Interviewer: The target is a nucleotide-binding universal stress protein of the UspA family: MYDDILIPTDGSDTISETLAHGLPIAANNDATVHALYVVDSRVTAAADSEASTDLERTLEDEGRAAVETVDERASAEGLETVAEVRQGTPAKTILEYADERGIDLIVIGTRGKSPREKVTSLGSVSERVVDNASIPVFVVRNAGERE

The starting design is a 78-residue minibinder: MSEREIYEETARLVRRLAEILEEARDRGLTAAELREVWRIINEIFRLNGEEVYVYGFTPEHKEHLAYDLLLIVRKFVQ

In silico complex, binder last:
Amino acid sequence: MYDDILIPTDGSDTISETLAHGLPIAANNDATVHALYVVDSRVTAAADSEASTDLERTLEDEGRAAVETVDERASAEGLETVAEVRQGTPAKTILEYADERGIDLIVIGTRGKSPREKVTSLGSVSERVVDNASIPVFVVRNAGERE
Amino acid sequence: MSEREIYEETARLVRRLAEILEEARDRGLTAAELREVWRIINEIFRLNGEEVYVYGFTPEHKEHLAYDLLLIVRKFVQ
Repeated sequence: MYDDILIPTDGSDTISETLAHGLPIAANNDATVHALYVVDSRVTAAADSEASTDLERTLEDEGRAAVETVDERASAEGLETVAEVRQGTPAKTILEYADERGIDLIVIGTRGKSPREKVTSLGSVSERVVDNASIPVFVVRNAGERE
Repeated sequence: MSEREIYEETARLVRRLAEILEEARDRGLTAAELREVWRIINEIFRLNGEEVYVYGFTPEHKEHLAYDLLLIVRKFVQ
């Protein structure tokens, strides 16, 4: 059913649980896994011009490491992968990538206590993607840290 | 709920999910079966500290994903 699956990453540890769902789905569909990291241009624009250049390089390096982690996990399962780092506004860039590359499914992981509590916190990128996507979006939410 | 109680209830729900999906494999799910399947899936994930949400899925997409998710949730009880 799916030929191309997009798994955006922000370099955080939420990717582990996203991949725990996204990679089996990709394997069962013989899909290509697209790992995408977006360097948030709003974050780099807030710094002065000298700090902005250094920050962009740092975030690009972090983005490469993050997508390589996805690539390594997917390749260990025998999956085809595409790893990319882009600059822009995260949700907009995710949606543009999905359109350009013919993505069939977006798999996004979030972390938090509940959807209600998450609405006012770190889930804004996933909410914007969900609100504006023309393709299916599968969201995995971890309901909090387990001890 | 204790971890043992979570494990036992998850195992029960995974068995029920598999029964419904296997019985419907060649004919497809009825609308009522699709609703029950997704109720079970959501309960399995909730018991195990996760929530899953689907947006922009047709009934056919939800049915297809349910078979994929069965393979994932079986791992909770291995």

How does it sit?

Designer: Nothing here has been made or tested; structures and binding effects alike are predictions. The binder's strand pairs with a target strand, its Glu51, Tyr53 and Tyr55 forming backbone hydrogen bonds with target Arg141, Val139 and Val137. Binder Val52, Val54, Leu65 and Leu69 gather around target Phe138, while the binder's third helix lies along target His21 to Asn29.

Interviewer: Would Glu50Val/Phe57Met/Leu65Phe give me a better binder?

Designer: Yes, a better one, as predicted. Binder Phe65 keeps leucine's contacts with target Ile25 and Phe138 and adds Tyr2, perhaps filling that hydrophobic patch more fully. Binder His61 also gains target Tyr2 and Pro136. Among the losses, Val50 gives up a hydrogen bond to target His21, and Met57 keeps target Pro136 but leaves Leu105 and Val137. All three swaps carry forward as the running best.

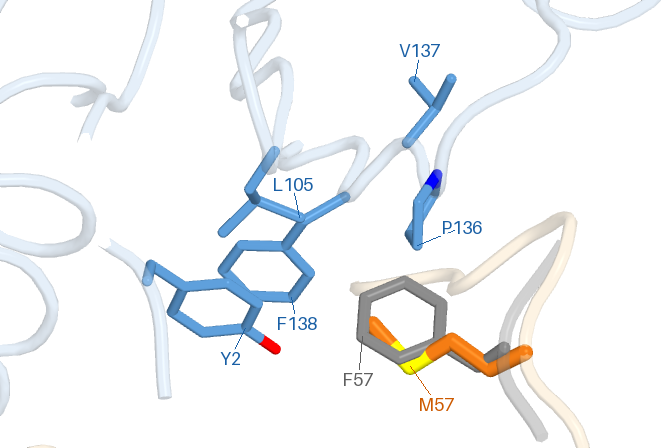
Phe57Met near target Leu105, Pro136 and Val137, with the old side chain gray, the new one orange and target residues blue. Each close-up shows one of several predicted models, with close polar atoms joined by dashes; only those that persist from model to model count as bonds in the text.

Interviewer: Is Tyr53Gln/Tyr55Glu/Leu69Ile a help, a hindrance or neither?

Designer: A large predicted hindrance. The backbone bonds survive and Ile69 still meets target Phe138, but the packing of both tyrosines against target Val139 disappears. Uncovering that nonpolar side chain may be the cost.

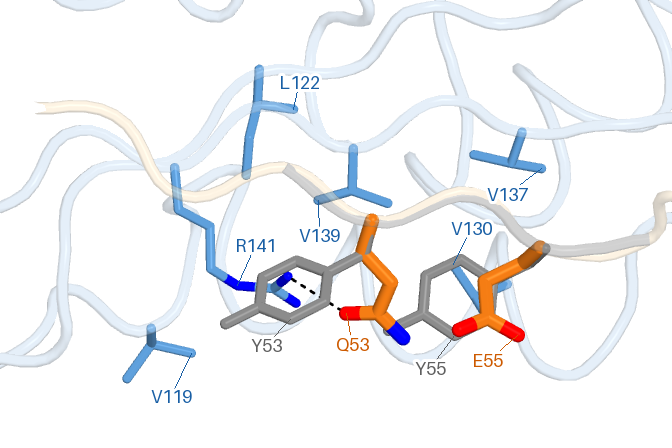
Tyr55Glu and Tyr53Gln beside target Val130, Val137 and Val139.

Interviewer: Is Phe45Asn/Tyr53Asn/His61Arg likely to hurt the interaction?

Designer: Yes, it is expected to hurt badly, and no reliable pose emerges. In the running best, Phe45 rests on target His21, Tyr53 on target Val139, and His61 on target Tyr2 and Pro136. Removing these rings together plausibly strips away too much packing.

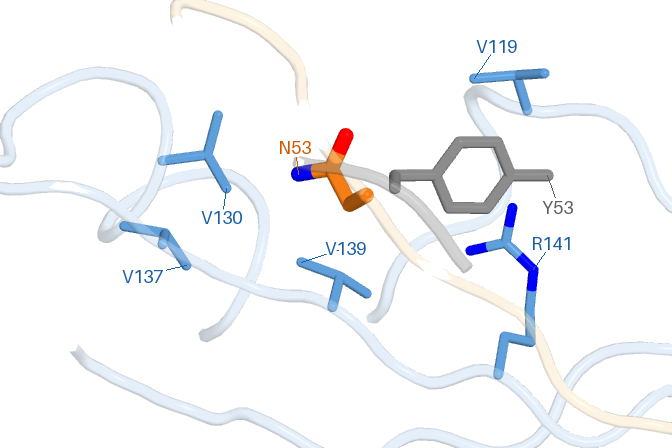
Tyr53Asn, laid onto the earlier pose, near target Val139 and Arg141.

Interviewer: Does Val54Phe/His61Arg/Phe65Asp bind more tightly or more loosely than the running best?

Designer: Far more loosely, by prediction, with its placement uncertain. Aspartate puts a charge where Phe65 meets target Tyr2, Ile25 and Phe138, and burying charge is costly. Phe54 might also crowd target Phe138, while arginine may not reproduce His61's hydrogen bond to target Tyr2.

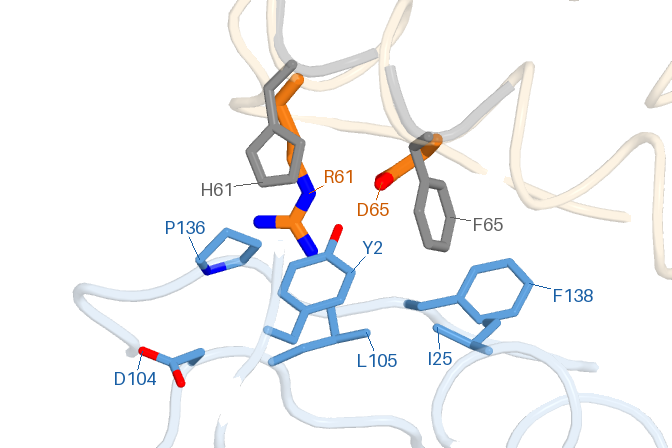
His61Arg and Phe65Asp, laid onto the earlier pose, near target Tyr2, Ile25 and Phe138.

Interviewer: After Asn48Ala/Gly49Phe/Leu69Gly, does the binder attach better?

Designer: No, it is modelled to attach much less well, in no dependable position. Asn48 has no steady target contact to lose, but Gly49 bonds to target Ala143 through its backbone, in a loop that may need glycine's flexibility. Gly69 also lacks a side chain to cover target Phe138.

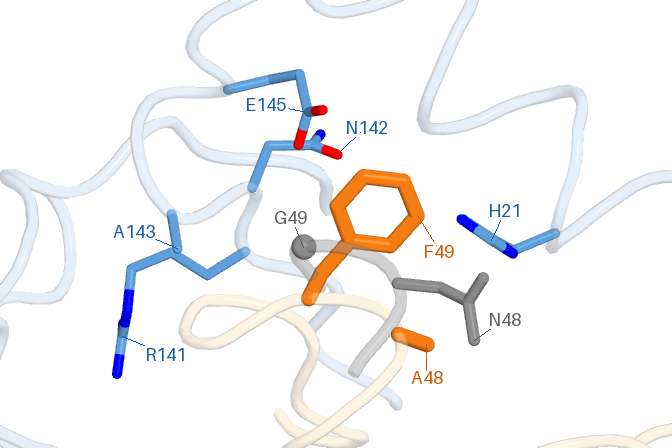
Gly49Phe and Asn48Ala, laid onto the earlier pose, near target Asn142 and Ala143.

Interviewer: Suppose Met57Ile/Leu69Ile/Leu71Arg were present. Would the binder be poorer?

Designer: Yes, far poorer in the prediction, which cannot settle on a pose. The original residues touch target Pro136, Phe138 and Asn28, respectively. Isoleucine branches close to the backbone and may fit these sites awkwardly, though the arginine could also contribute.

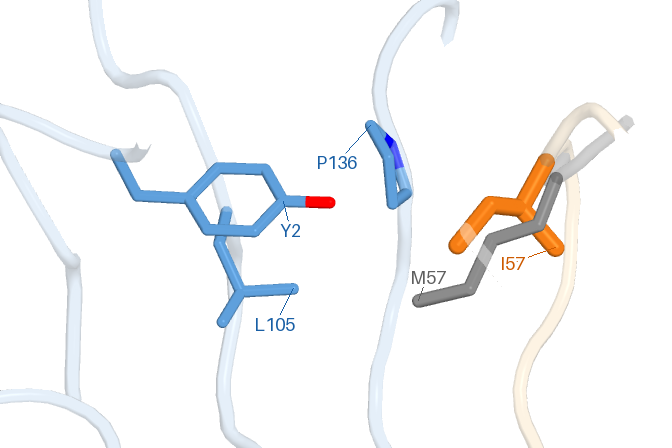
Met57Ile beside target Tyr2, Leu105 and Pro136.

Interviewer: Would ordering Asn48Asp/Met57Phe/Phe65Val get me a better binder?

Designer: No, a much worse one is predicted, with no trustworthy complex. Phe57 restores the starting residue beside target Pro136, and Asn48 has no steady target partner. Suspicion therefore falls on Val65, probably too short to span target Tyr2, Ile25 and Phe138, but this round doesn't isolate it.

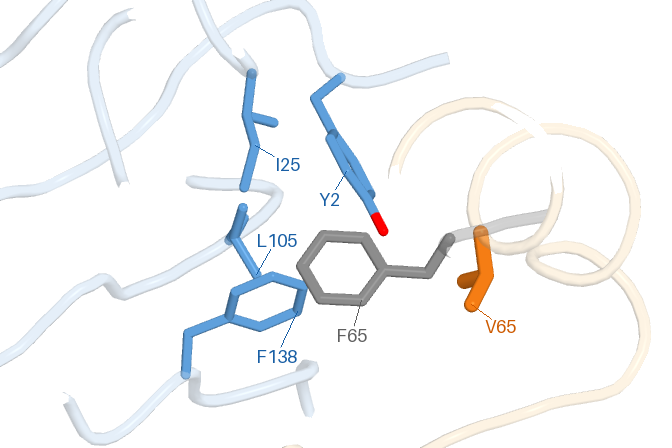
Phe65Val among target Tyr2, Ile25, Leu105 and Phe138.

Interviewer: What is your verdict on Gly56Trp/Met57Ile/Leu71His?

Designer: A major hindrance to computed binding, and the new contacts are unresolved. Gly56 only grazes target Pro136 while Met57 leans on it, so a bulky tryptophan beside a branched isoleucine might distort this binder loop. Histidine also replaces the leucine lying against target Asn28.

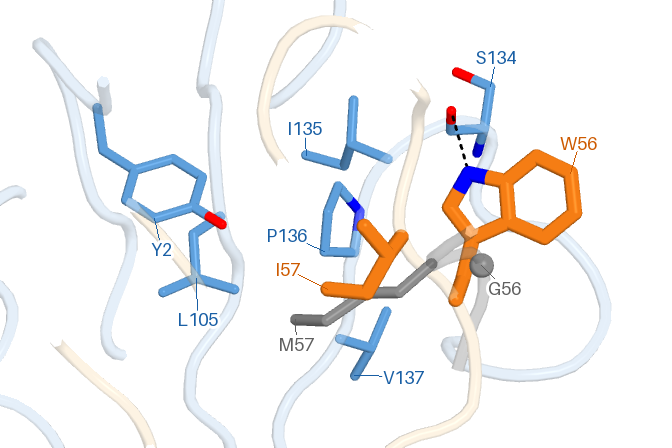
Gly56Trp and Met57Ile near target Ile135, Pro136 and Val137.

Interviewer: Should I expect Glu51Gln/Tyr55Met/Leu69Lys to hurt?

Designer: Yes, predicted binding drops sharply, and the pose becomes unclear. Gln51 cannot keep glutamate's salt bridge to target Arg141, and Met55 lacks the ring that covers target Val130 and Val139. Lys69 would bring a charge to target Phe138. Any of these could matter.

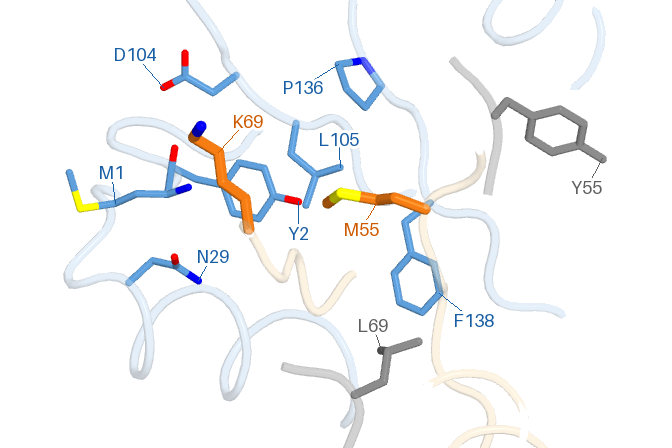
Tyr55Met and Leu69Lys, laid onto the earlier pose, with target Tyr2, Pro136 and Phe138.

Interviewer: Is binding tighter or looser with Tyr53Ile/Gly56Met/Leu69Phe?

Designer: Much looser, as computed, without a convincing arrangement. Leu69 already meets target Phe138, so a larger ring could overcrowd it. Met56 may strain the loop beside target Pro136, and Ile53 changes the shape presented to target Val139.

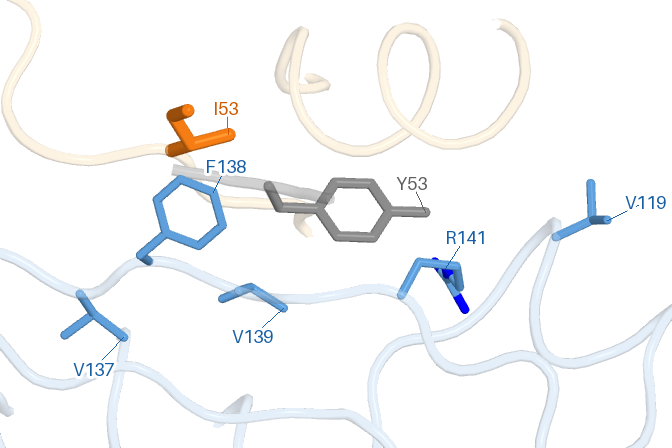
Tyr53Ile near target Val119, Val139 and Arg141.

Interviewer: Does the binder attach better after Phe45Met/Leu69Met/Leu71Lys?

Designer: No, it is predicted to attach far less well. Yet the new residues still touch target His21, Phe138 and Asn28, respectively, and binder Val50 now settles against target His21. The contacts don't explain this loss.

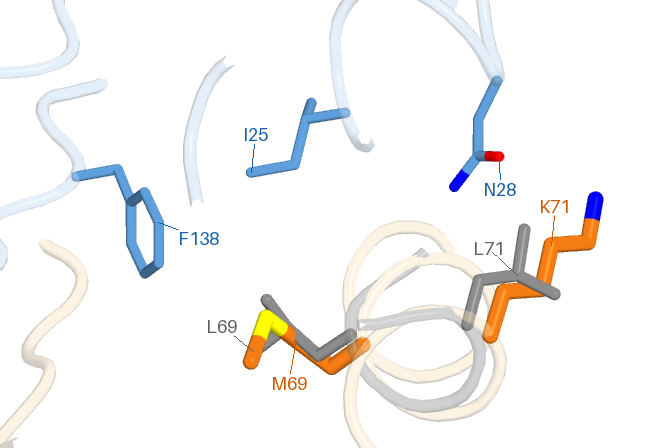
Leu69Met and Leu71Lys beside target Ile25, Asn28 and Phe138.

Interviewer: With Val14Ile/Tyr53Glu/Ile72Val, would it become a poorer binder?

Designer: No, a better one, by prediction. Glu53 loses tyrosine's packing against target Val139 but keeps the backbone bond, so that ring appears dispensable here. The smaller Val72 retains target His21, Pro24 and Ile25, and position 14 still makes no steady target contact. Binder Val52 gains target Val140 and binder Phe76 gains target His21, suggesting closer seating. No single swap can take the credit, and all three join the running best.

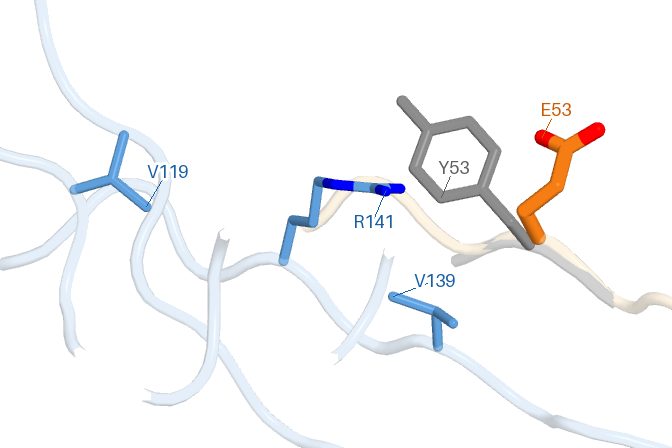
Tyr53Glu beside target Val119, Val139 and Arg141.

Interviewer: Would Val37Ala/Leu71Ile/Phe76Met improve on what I have now?

Designer: No, the predicted binder is about equivalent. Ile71 keeps leucine's contact with target Asn28, and position 37 stays off the interface. Met76 merely brushes target His21, where phenylalanine packs, while binder His64 picks up target Met1. These small shifts may offset each other. The running best stays.

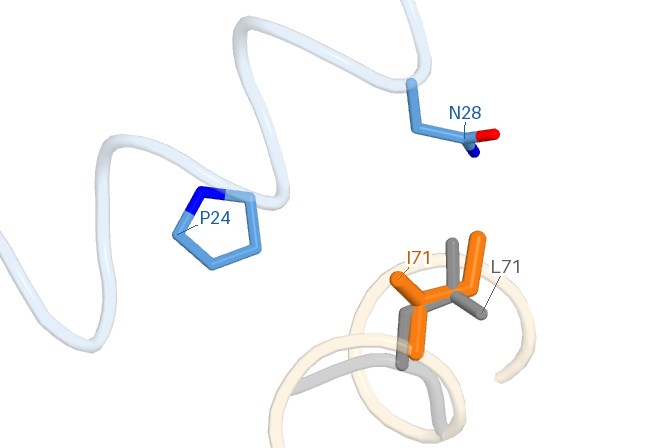
Leu71Ile beside target Pro24 and Asn28.

Interviewer: Does Glu3Leu/Met57Glu/Phe65Leu help, hinder or do neither?

Designer: It greatly hinders modelled binding. Leu3 forfeits a salt bridge to target Arg146. Leu65 keeps target Ile25 and Phe138 but loses Tyr2 and Leu105. Binder His61 also leaves target Tyr2, and binder Val54 leaves target Phe138. New hydrogen bonds, from Glu57 to target Tyr2 and binder His64 to target Asn29, apparently cannot compensate.

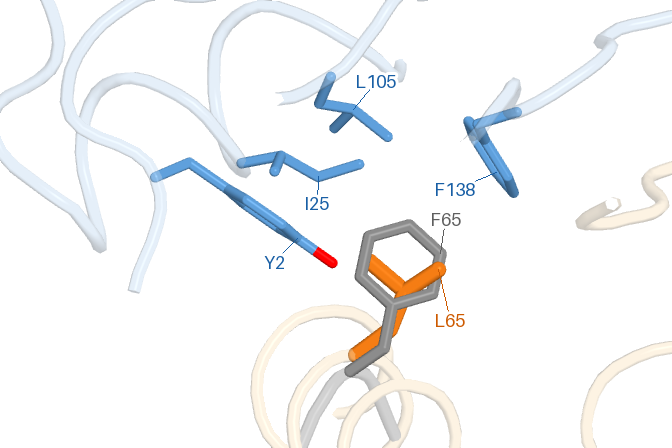
Phe65Leu among target Tyr2, Ile25, Leu105 and Phe138.

Interviewer: Is Phe45Leu/Val54Ile/His61Ile likely to weaken the interaction?

Designer: Yes, severely in the prediction, leaving the pose in doubt. Isoleucine's side chain cannot make His61's hydrogen bond to target Tyr2, and extra bulk at position 54 may crowd target Phe138. Phe45 only skims target His21 and Phe138, though it might support the binder's fold.

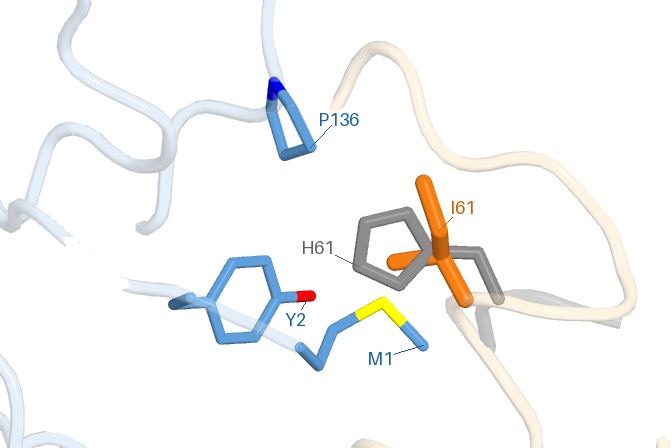
His61Ile near target Met1, Tyr2 and Pro136.

Interviewer: Does Leu13Ala/Glu63Ser/Lys75Leu bind more tightly or more loosely?

Designer: Neither; it is expected to bind about as well. Binder positions 13 and 63 have no steady target contact either way. Leu75 rests on target Pro24 as lysine does, perhaps because both offer a hydrocarbon stretch. Binder His61 and His64 gain target Met1 without evident benefit, so the running best stands.

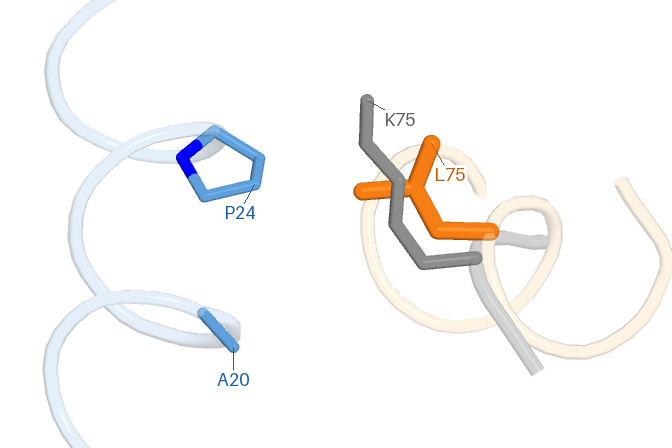
Lys75Leu beside target Ala20 and Pro24.

Interviewer: Which design comes out best overall?

Designer: The one combining Glu50Val/Phe57Met/Leu65Phe with Val14Ile/Tyr53Glu/Ile72Val. It is predicted to bind better than the start, through a confidently modelled interface: MSEREIYEETARLIRRLAEILEEARDRGLTAAELREVWRIINEIFRLNGVEVEVYGMTPEHKEHFAYDLLLVVRKFVQ

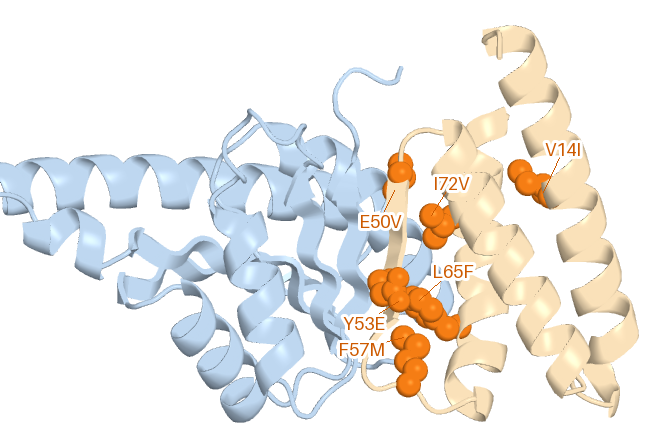
The final complex, with the target pale blue, the binder pale orange and side chains that differ from the start as orange spheres.

Interviewer: So what does this target want from a binder?

Designer: The predictions favor a paired strand backed by closely fitted hydrophobic side chains, although grouped swaps make each preference an inference. Binder positions 49, 51, 53 and 55 supply the backbone bonds. Position 53 can be glutamate while Tyr55 covers target Val130 and Val139. Around target Phe138, the favored binder residues are valines at 52 and 54, leucine at 69, and phenylalanine at 65, which also reaches target Tyr2, Ile25 and Leu105.

Nearby, binder Met57 covers target Pro136, and a compact Val72 meets the target helix. The polar links run from binder His61 to target Tyr2, binder Asp68 to target Asn28 and Asn29, and binder Glu3 to target Arg146.

Binder positions 75 and 76 appear more tolerant. The predictions disfavor designs that shrink or charge position 65, replace Leu69, His61, Tyr55 or Phe45, enlarge Val54, or put bulk on the loop glycines at 49 and 56.